Changing a minibinder against a Bacillota helix-turn-helix domain protein

The target, a helix-turn-helix domain protein from Bacillota (possibly one domain of it): MNVNKLKGKIVENEMNIRELAEKIGVDRSTLYRKLNNKGDTLSIKEANRIVYVLNLTKEEATAIFFNIDVASCAKKESEKGVECF

The starting design, a minibinder of 94 residues: SAARIRRLKNQLRLAAWFIGKFLGLPEEELRRLSAVAEELNKLDKEEEIKEKGKEMQKVVAKNKEAGRLLIAVLRNAFGEEMGREAARIYLENQ

The two are predicted to dock like this:
């Protein structure tokens, strides 16, 4: 997970991490711990609620949850094969 | 360790959810992906989860966005050798 991009979206929505935790129904200390652990233990239910609460687009959610830029890789793939990945 | 196994299964299940929610697959591929993701719940060993990840890659390989996403997920979960293997599976199915 790209925690810095997530924090940026939280600020854009005029929130903080405590408020996000409340809105998605997660204990505040649990959310802080999951984010400090790069979100590797984030549940599907939690991820789905984050998308809803922050109004994330597909591109934003891809960049946040999987730390990738899908569009950038598409161009390199056509030129470089396996090495793009 | 049991914690690492839970994290690996969680990472693969999250990827399957995301592909179904945002990227869209034909109904048959979505059904197969869901079935493979359900099988993850029974697995206890890292090698079994790794092999299931390769199976997932084959299921989604014809969808460019889903295939690329899963390569990144498998690399992050299992390392560079697994990432290269996932990429080979993806490219072989184009």
């Amino acid at each position: 997970m790209n925690v810095n991009k997530l924090k940026g979206k939280i600020v854009e929505n005029e929130m903080n991490i405590r408020e996000l935790a409340e809105k998605i129904g997660v204990d505040r200390s649990t959310l802080y711990r999951k984010l400090n652990n790069k979100g590797d233990t984030l549940s599907i239910k939690e991820a789905n609620r984050i998308v809803y609460v922050l109004n994330l687009t597909k591109e934003e959610a891809t960049a946040i949850f999987f730390n990738i830029d899908v569009a950038s890789c598409a161009k390199k793939e056509s030129e470089k094969g396996v090495e793009c990945f | 360790s049991a914690a690492r196994i839970r994290r690996l299964k969680n990472q693969l299940r999250l990827a399957a959810w995301f592909i179904g929610k945002f990227l869209g697959l034909p109904e048959e591929e979505l059904r197969r992906l869901s079935a493979v993701a359900e099988e993850l719940n029974k697995l206890d060993k890292e090698e079994e989860i790794k092999e299931k990840g390769k199976e997932m890659q084959k299921v989604v390989a014809k969808n460019k966005e889903a295939g690329r996403l899963l390569i990144a997920v498998l690399r992050n979960a299992f390392g560079e050798e697994m990432g290269r293997e996932a990429a080979r599976i993806y490219l072989e199915n184009q």

The site on the target combines hydrophobic side chains, including I44, V51, F66, I68 and F85, with polar and charged ones such as D40, N48 and K58. In the starting design, binder helix 1 lies against target residues from D40 to F66. Helix 4 meets the target's K58, F66, I68 and F85, and helix 5 also rests against F85.

All structures and outcomes here come from computation, not from laboratory measurement. Each round makes a change to the binder and compares the result with the parent, the best design so far.

Q: What does N10S, in helix 1, do?

A: Predicted binding is essentially unchanged, and the parent stays. N10 hydrogen-bonds to the backbone of target D40 and L42. The shorter serine keeps only the bond to L42, which suggests that the bond to D40 is dispensable.

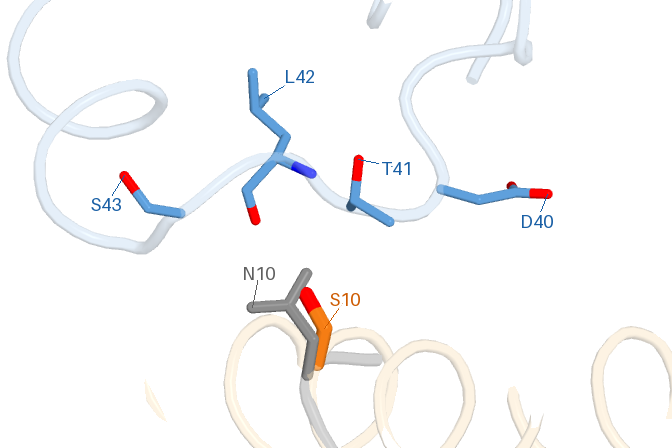
N10S, with the old side chain in gray, the new one in orange, and target D40, T41, L42 and S43 in blue. These views use one predicted model apiece and draw its polar contacts as dashes; the description keeps to bonds found in a majority of the models.

Q: How does L23I, in the loop after helix 1, fare?

A: Predicted affinity holds about level, so the change is dropped. Leucine rests against target K58, whereas isoleucine, which branches nearer the backbone, finds no lasting contact. The leucine contact seems to contribute little.

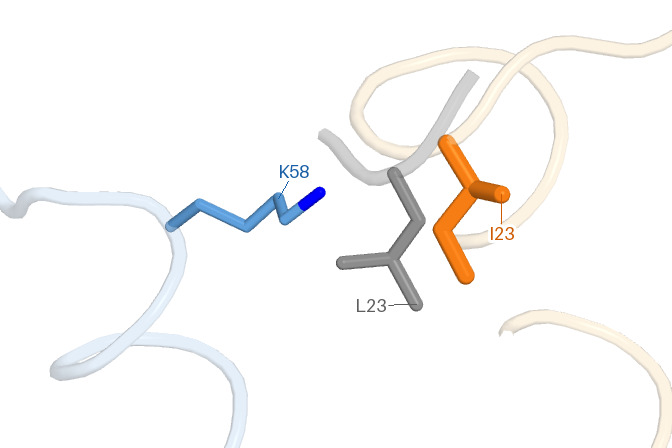
L23I beside target K58.

Q: What about L23F at the same position?

A: It is predicted to strengthen binding, and this design becomes the parent. Phenylalanine lies against target K58, as leucine does. Its broad ring may cover the hydrocarbon part of the lysine better, though the contacts alone do not explain the gain.

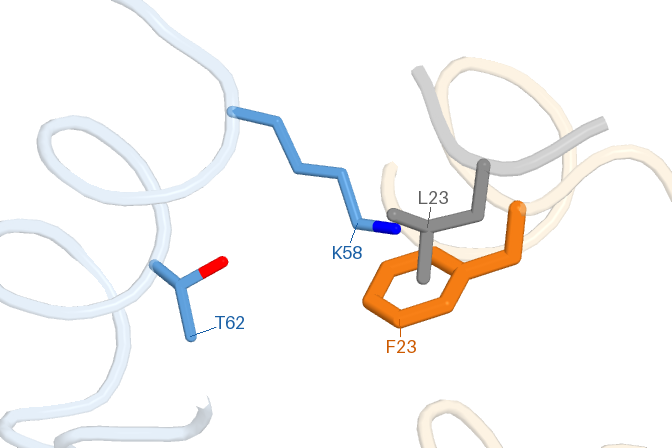
L23F with target K58 and T62.

Q: What follows from W17M, in helix 1?

A: Predicted affinity decreases sharply, and W17 stays. Tryptophan spans target I44, A47 and N48, while methionine misses A47. Elsewhere, binder R13 and R75 gain contacts, but binder E65 comes near the similarly charged target E59. A thin, flexible chain probably cannot replace the ring's wide surface.

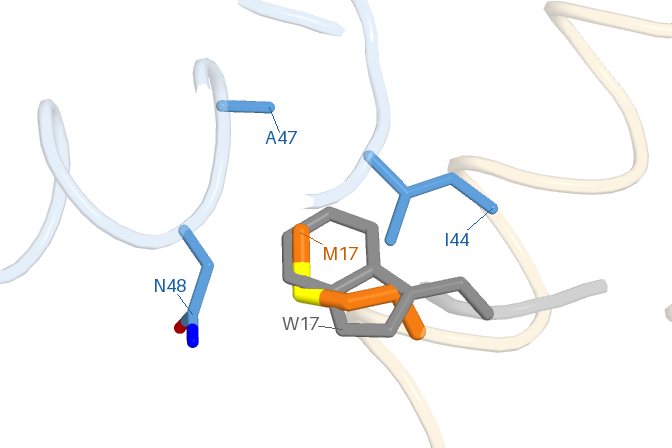
W17M with target I44, A47 and N48.

Q: How does the design respond to F18I, one residue along?

A: It is predicted to bind more weakly and is set aside. Phenylalanine touches target A61, T62, F65 and F66, but isoleucine reaches only F66. Binder L91 also loses target F85, and binder E65 approaches target E59. Which of these shifts matters is unclear.

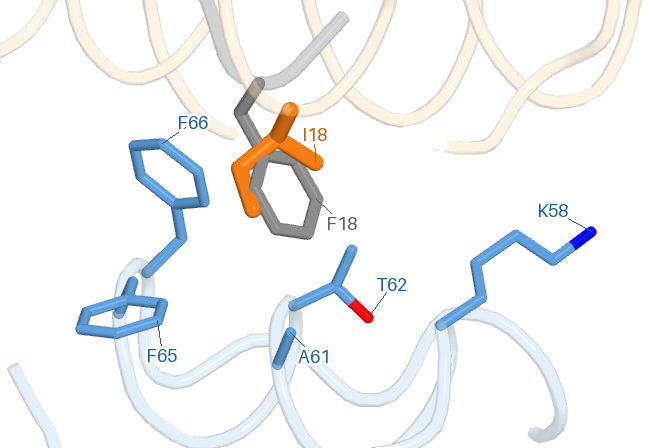
F18I among target K58, A61, T62, F65 and F66.

Q: What is the effect of W17L?

A: Predicted binding is greatly reduced, and the parent is kept. Like methionine, leucine holds target I44 and N48 but loses A47. The neighbouring binder F18 also shifts from target A61 and T62 toward V51. Hydrophobic character alone appears insufficient at position 17, where the size and flat shape of tryptophan probably matter.

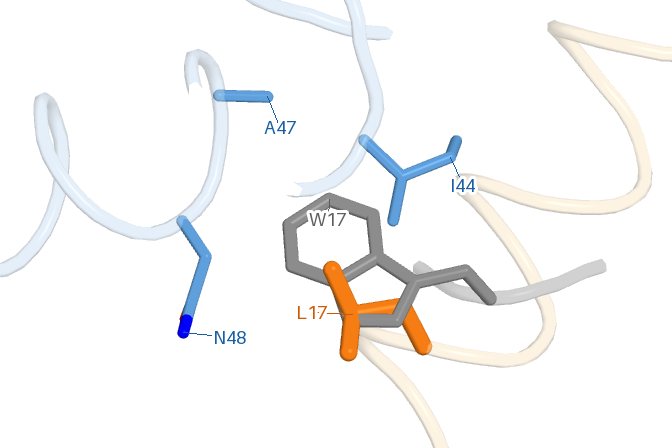
W17L with target I44, A47 and N48.

Q: What happens with F18Y?

A: This change is predicted to weaken binding severely and is discarded. Tyrosine keeps contact with target A61, T62 and F66, loses F65, and adds hydrogen bonds to T62 and to the backbone of K58 and T62. Burying a hydroxyl means stripping away its water and finding room for it, and those costs may exceed what the new bonds return.

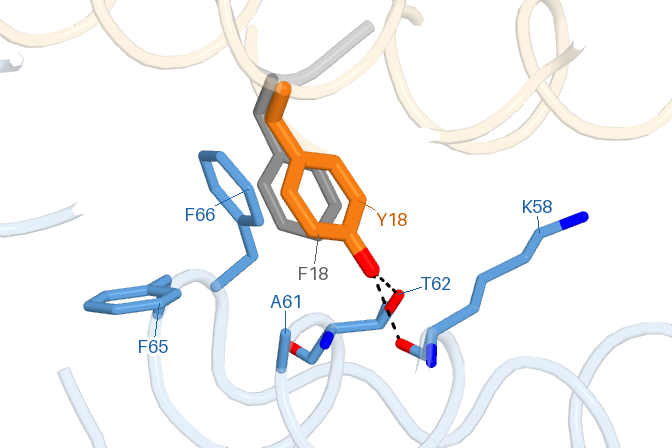
F18Y among target K58, A61, T62, F65 and F66.

Q: What does K64R, in helix 4, do?

A: Predicted affinity is about the same, so K64 remains. Both side chains are positively charged, and neither makes a persistent contact with the target.

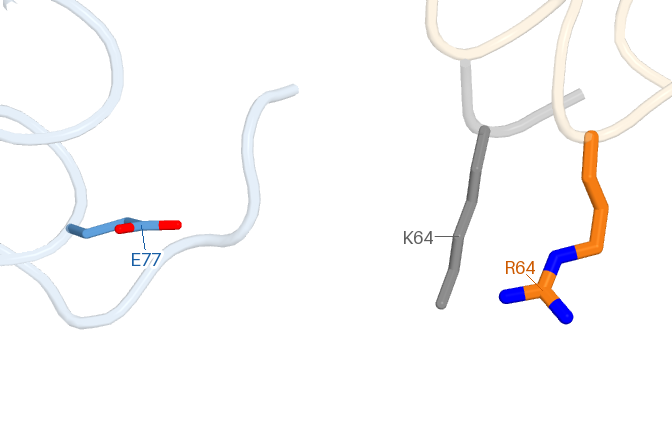
K64R with target E77.

Q: How does V73Y, further along helix 4, fare?

A: Predicted binding is reduced, and valine is retained. Either residue touches target F66, but with tyrosine present, binder L14 loses its own contact with F66. The larger ring may disturb the packing there, at a cost that new contacts from binder R68, L69 and R75 do not cover.

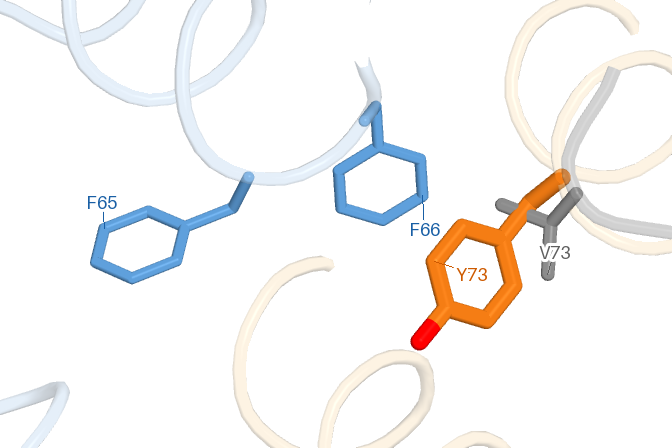
V73Y beside target F65 and F66.

Q: What comes of F22I, at the end of helix 1?

A: The design is predicted to bind far more weakly, so F22 stays. Both residues lie against target K58, and binder R68 gains a contact with target F85, so the contacts do not account for the drop. A flat ring may fit along the lysine in a way that a branched chain cannot.

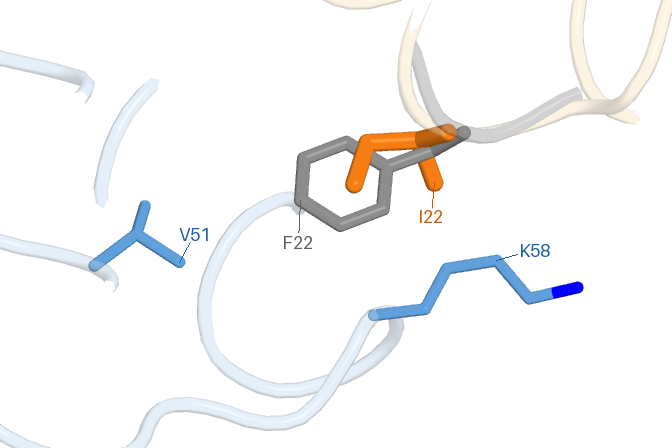
F22I with target V51 and K58.

Q: What is the effect of F18V?

A: Predicted binding is roughly unchanged, and the parent stands. Of phenylalanine's target partners, valine keeps only F66. Binder K21 loses its hydrogen bond to target N48 and binder L91 leaves target F85, while binder L69 gains target T62 and binder R75 gains F85. These shifts may offset each other. The ring at 18 appears replaceable, though it is unclear why valine fares better than isoleucine.

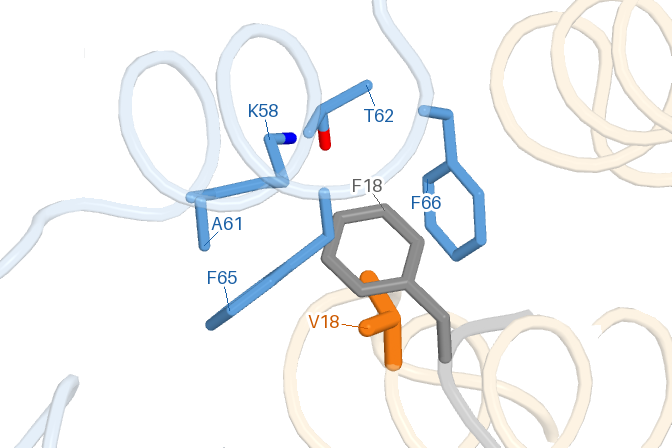
F18V among target K58, A61, T62, F65 and F66.

Q: What happens with R7K, early in helix 1?

A: Predicted affinity barely moves, and R7 is kept. Lysine preserves the contact with target D40 and forms a salt bridge to it, while binder R75 gains a hydrogen bond to the backbone of target F85. Either positive side chain seems to suit the acidic D40.

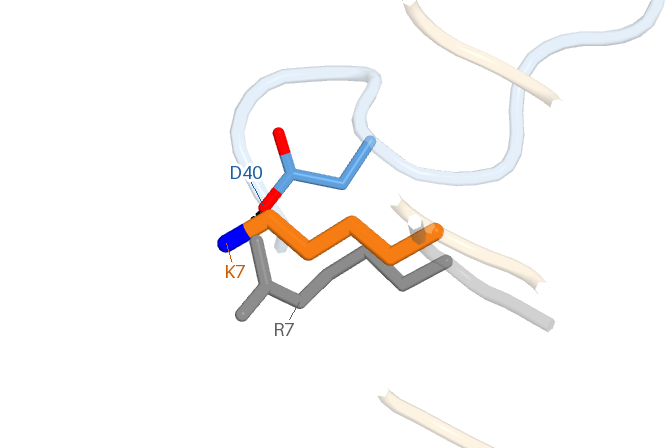
R7K beside target D40.

Q: How does the design respond to L14W, in the middle of helix 1?

A: Predicted affinity decreases steeply, and the change is dropped. Leucine sits against target I44 and F66. Tryptophan keeps I44 and reaches L42, A47 and F65, but gives up F66. Binder R7 also loses target D40, and binder N10 loses its hydrogen bonds to the target backbone. The bulky ring probably pushes this part of the helix out of place.

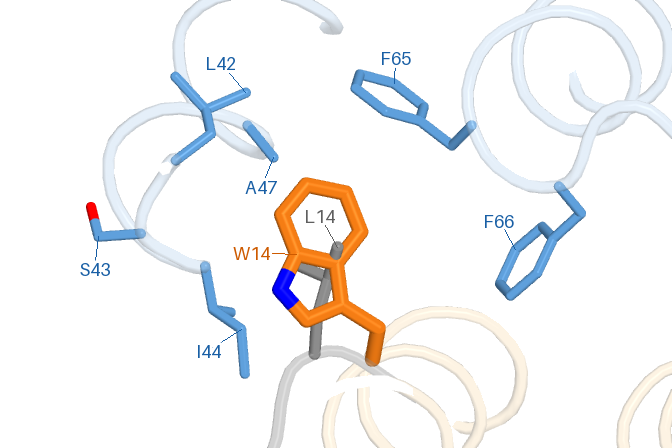
L14W among target L42, I44, A47, F65 and F66.

Q: What does L69F, in helix 4, do?

A: Predicted binding is improved, and F69 joins F23 in the new parent. In the previous parent, leucine touches only target F66, whereas phenylalanine also reaches T62 and I68. Binder R68 gains a salt bridge to target E83, and binder R75 and N76 hydrogen-bond to the target backbone at F85 and F66, respectively. The ring plausibly fills spare room on this largely hydrophobic surface and helps seat helix 4.

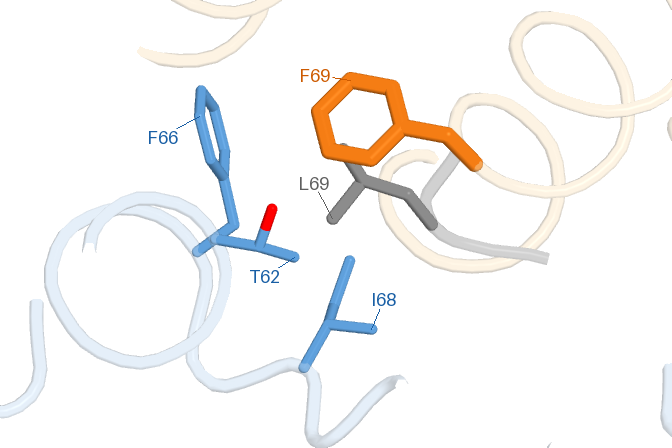
L69F with target T62, F66 and I68.

Q: What follows from R7Y?

A: It is predicted to weaken binding and is not carried forward. In this parent, R7 both touches target D40 and forms a salt bridge with it. Tyrosine keeps the contact without the charge pairing, and binder R68 loses a salt bridge to target E77. Since lysine is tolerated, positive charge is probably what helps at position 7.

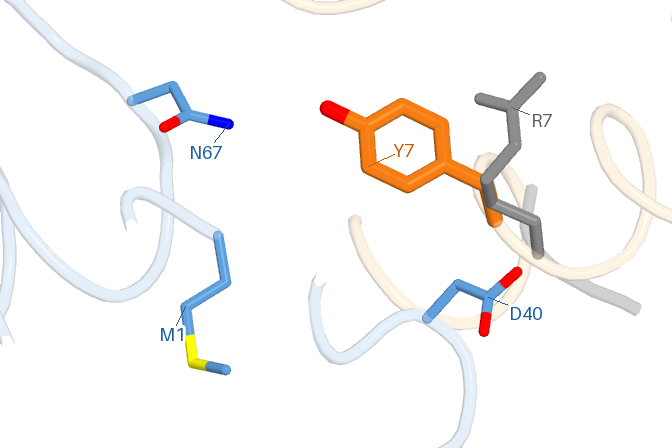
R7Y with target M1, D40 and N67.

Q: How does K45S, in a binder loop, fare?

A: Predicted binding is much the same, and the parent stays. Neither lysine nor serine engages the target steadily from this position.

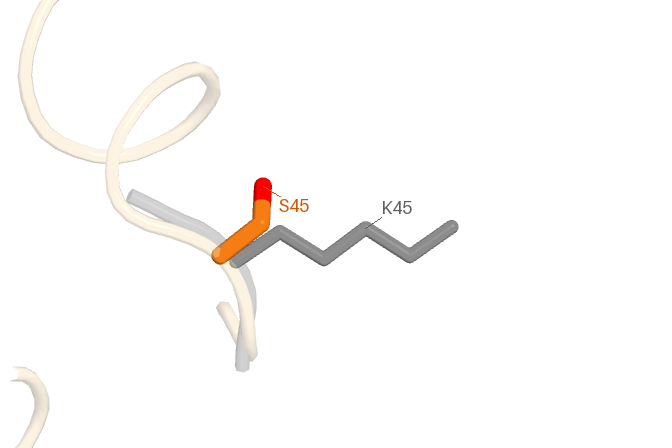
K45S, with no target residue near enough to be drawn.

Q: What comes of F23S?

A: Predicted affinity is about unchanged, so F23 remains. Serine gives up the contact with target K58, but binder E65 now lies against that lysine and may compensate. Despite the earlier gain from L23F, the ring seems dispensable in this parent.

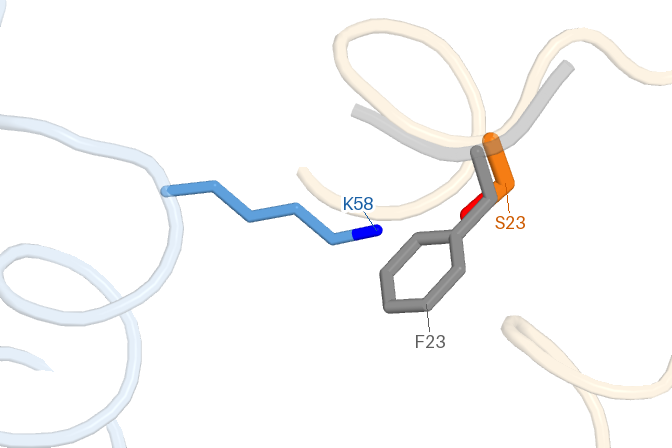
F23S beside target K58.

Q: What happens with F18A?

A: The design is predicted to bind more tightly and becomes the parent. Alanine keeps target F66 while giving up A61 and T62, and binder R68 loses its salt bridge to target E83. However, binder W17 gains contacts with target V51 and F65 and a hydrogen bond to N48. Removing the ring may let the tryptophan settle closer, which the branched valine and isoleucine may not allow. Those changes are made on a parent without F69, though, so the comparison is imperfect.

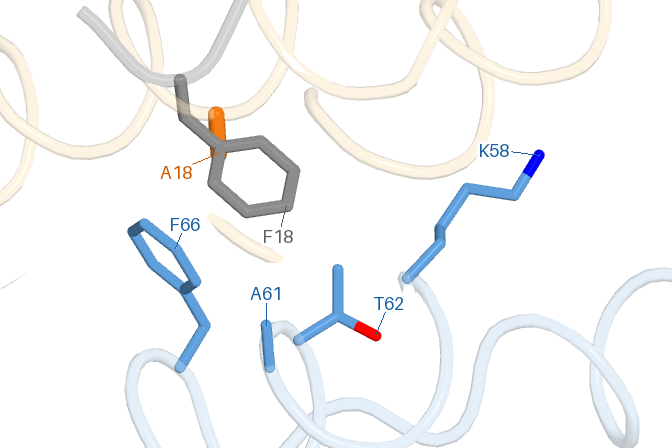
F18A among target K58, A61, T62 and F66.

Q: What is the effect of R68K, in helix 4?

A: Predicted binding stays about level, and arginine is kept. R68 touches target E77 and F85 and forms a salt bridge with E77, while lysine retains only F85. That salt bridge appears to add little.

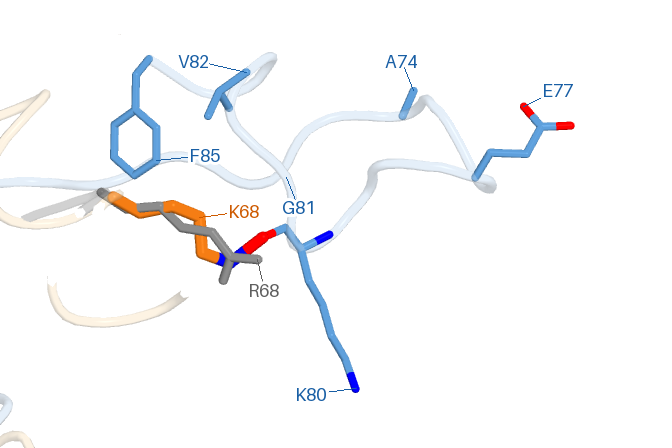
R68K with nearby target residues, including E77, V82 and F85.

The best design overall carries L23F, L69F and F18A. It is predicted to bind far more tightly than the starting design, and its interface is modelled with confidence.

Its sequence: SAARIRRLKNQLRLAAWAIGKFFGLPEEELRRLSAVAEELNKLDKEEEIKEKGKEMQKVVAKNKEAGRFLIAVLRNAFGEEMGREAARIYLENQ

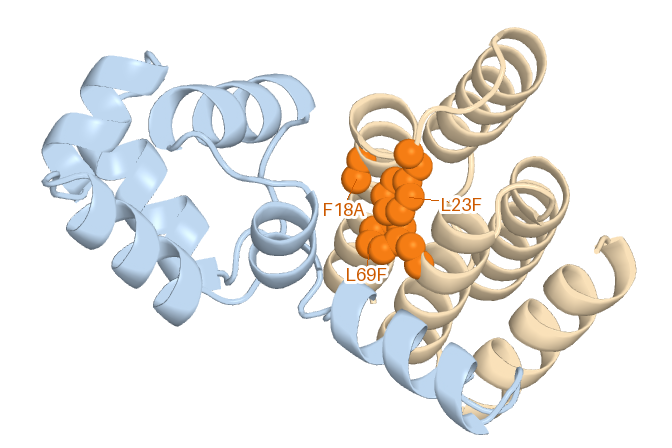
The whole final complex, with the target in pale blue, the binder in pale orange, and side chains that differ from the start as orange spheres.

The predictions favor a closely fitted hydrophobic face on binder helix 1. They call for tryptophan at 17, over target I44, A47, N48, V51 and F65, and phenylalanine at 22, against target V51, K58 and A61. Leucine suits position 14, against target I44 and F66. Alanine is favored at 18, at least alongside F69. On helix 4, they favor phenylalanine at 69, across target T62, F66 and I68, with a compact valine at 73.

Around this core, the predictions favor a positive charge at binder position 7, near target D40. Phenylalanine at 23, against target K58, helps in one parent but is replaceable in a later one. Binder positions 10, 45, 64 and 68 tolerate the changes tried.

The changes to avoid, by these predictions, are aliphatic replacements for the binder's rings at 17 and 22, bulky aromatics at 14 and 73, tyrosine or isoleucine at 18, and tyrosine in place of the charge at 7. Extra contacts do not reliably raise predicted affinity on this target, so each side chain is best judged together with its effect on its neighbours.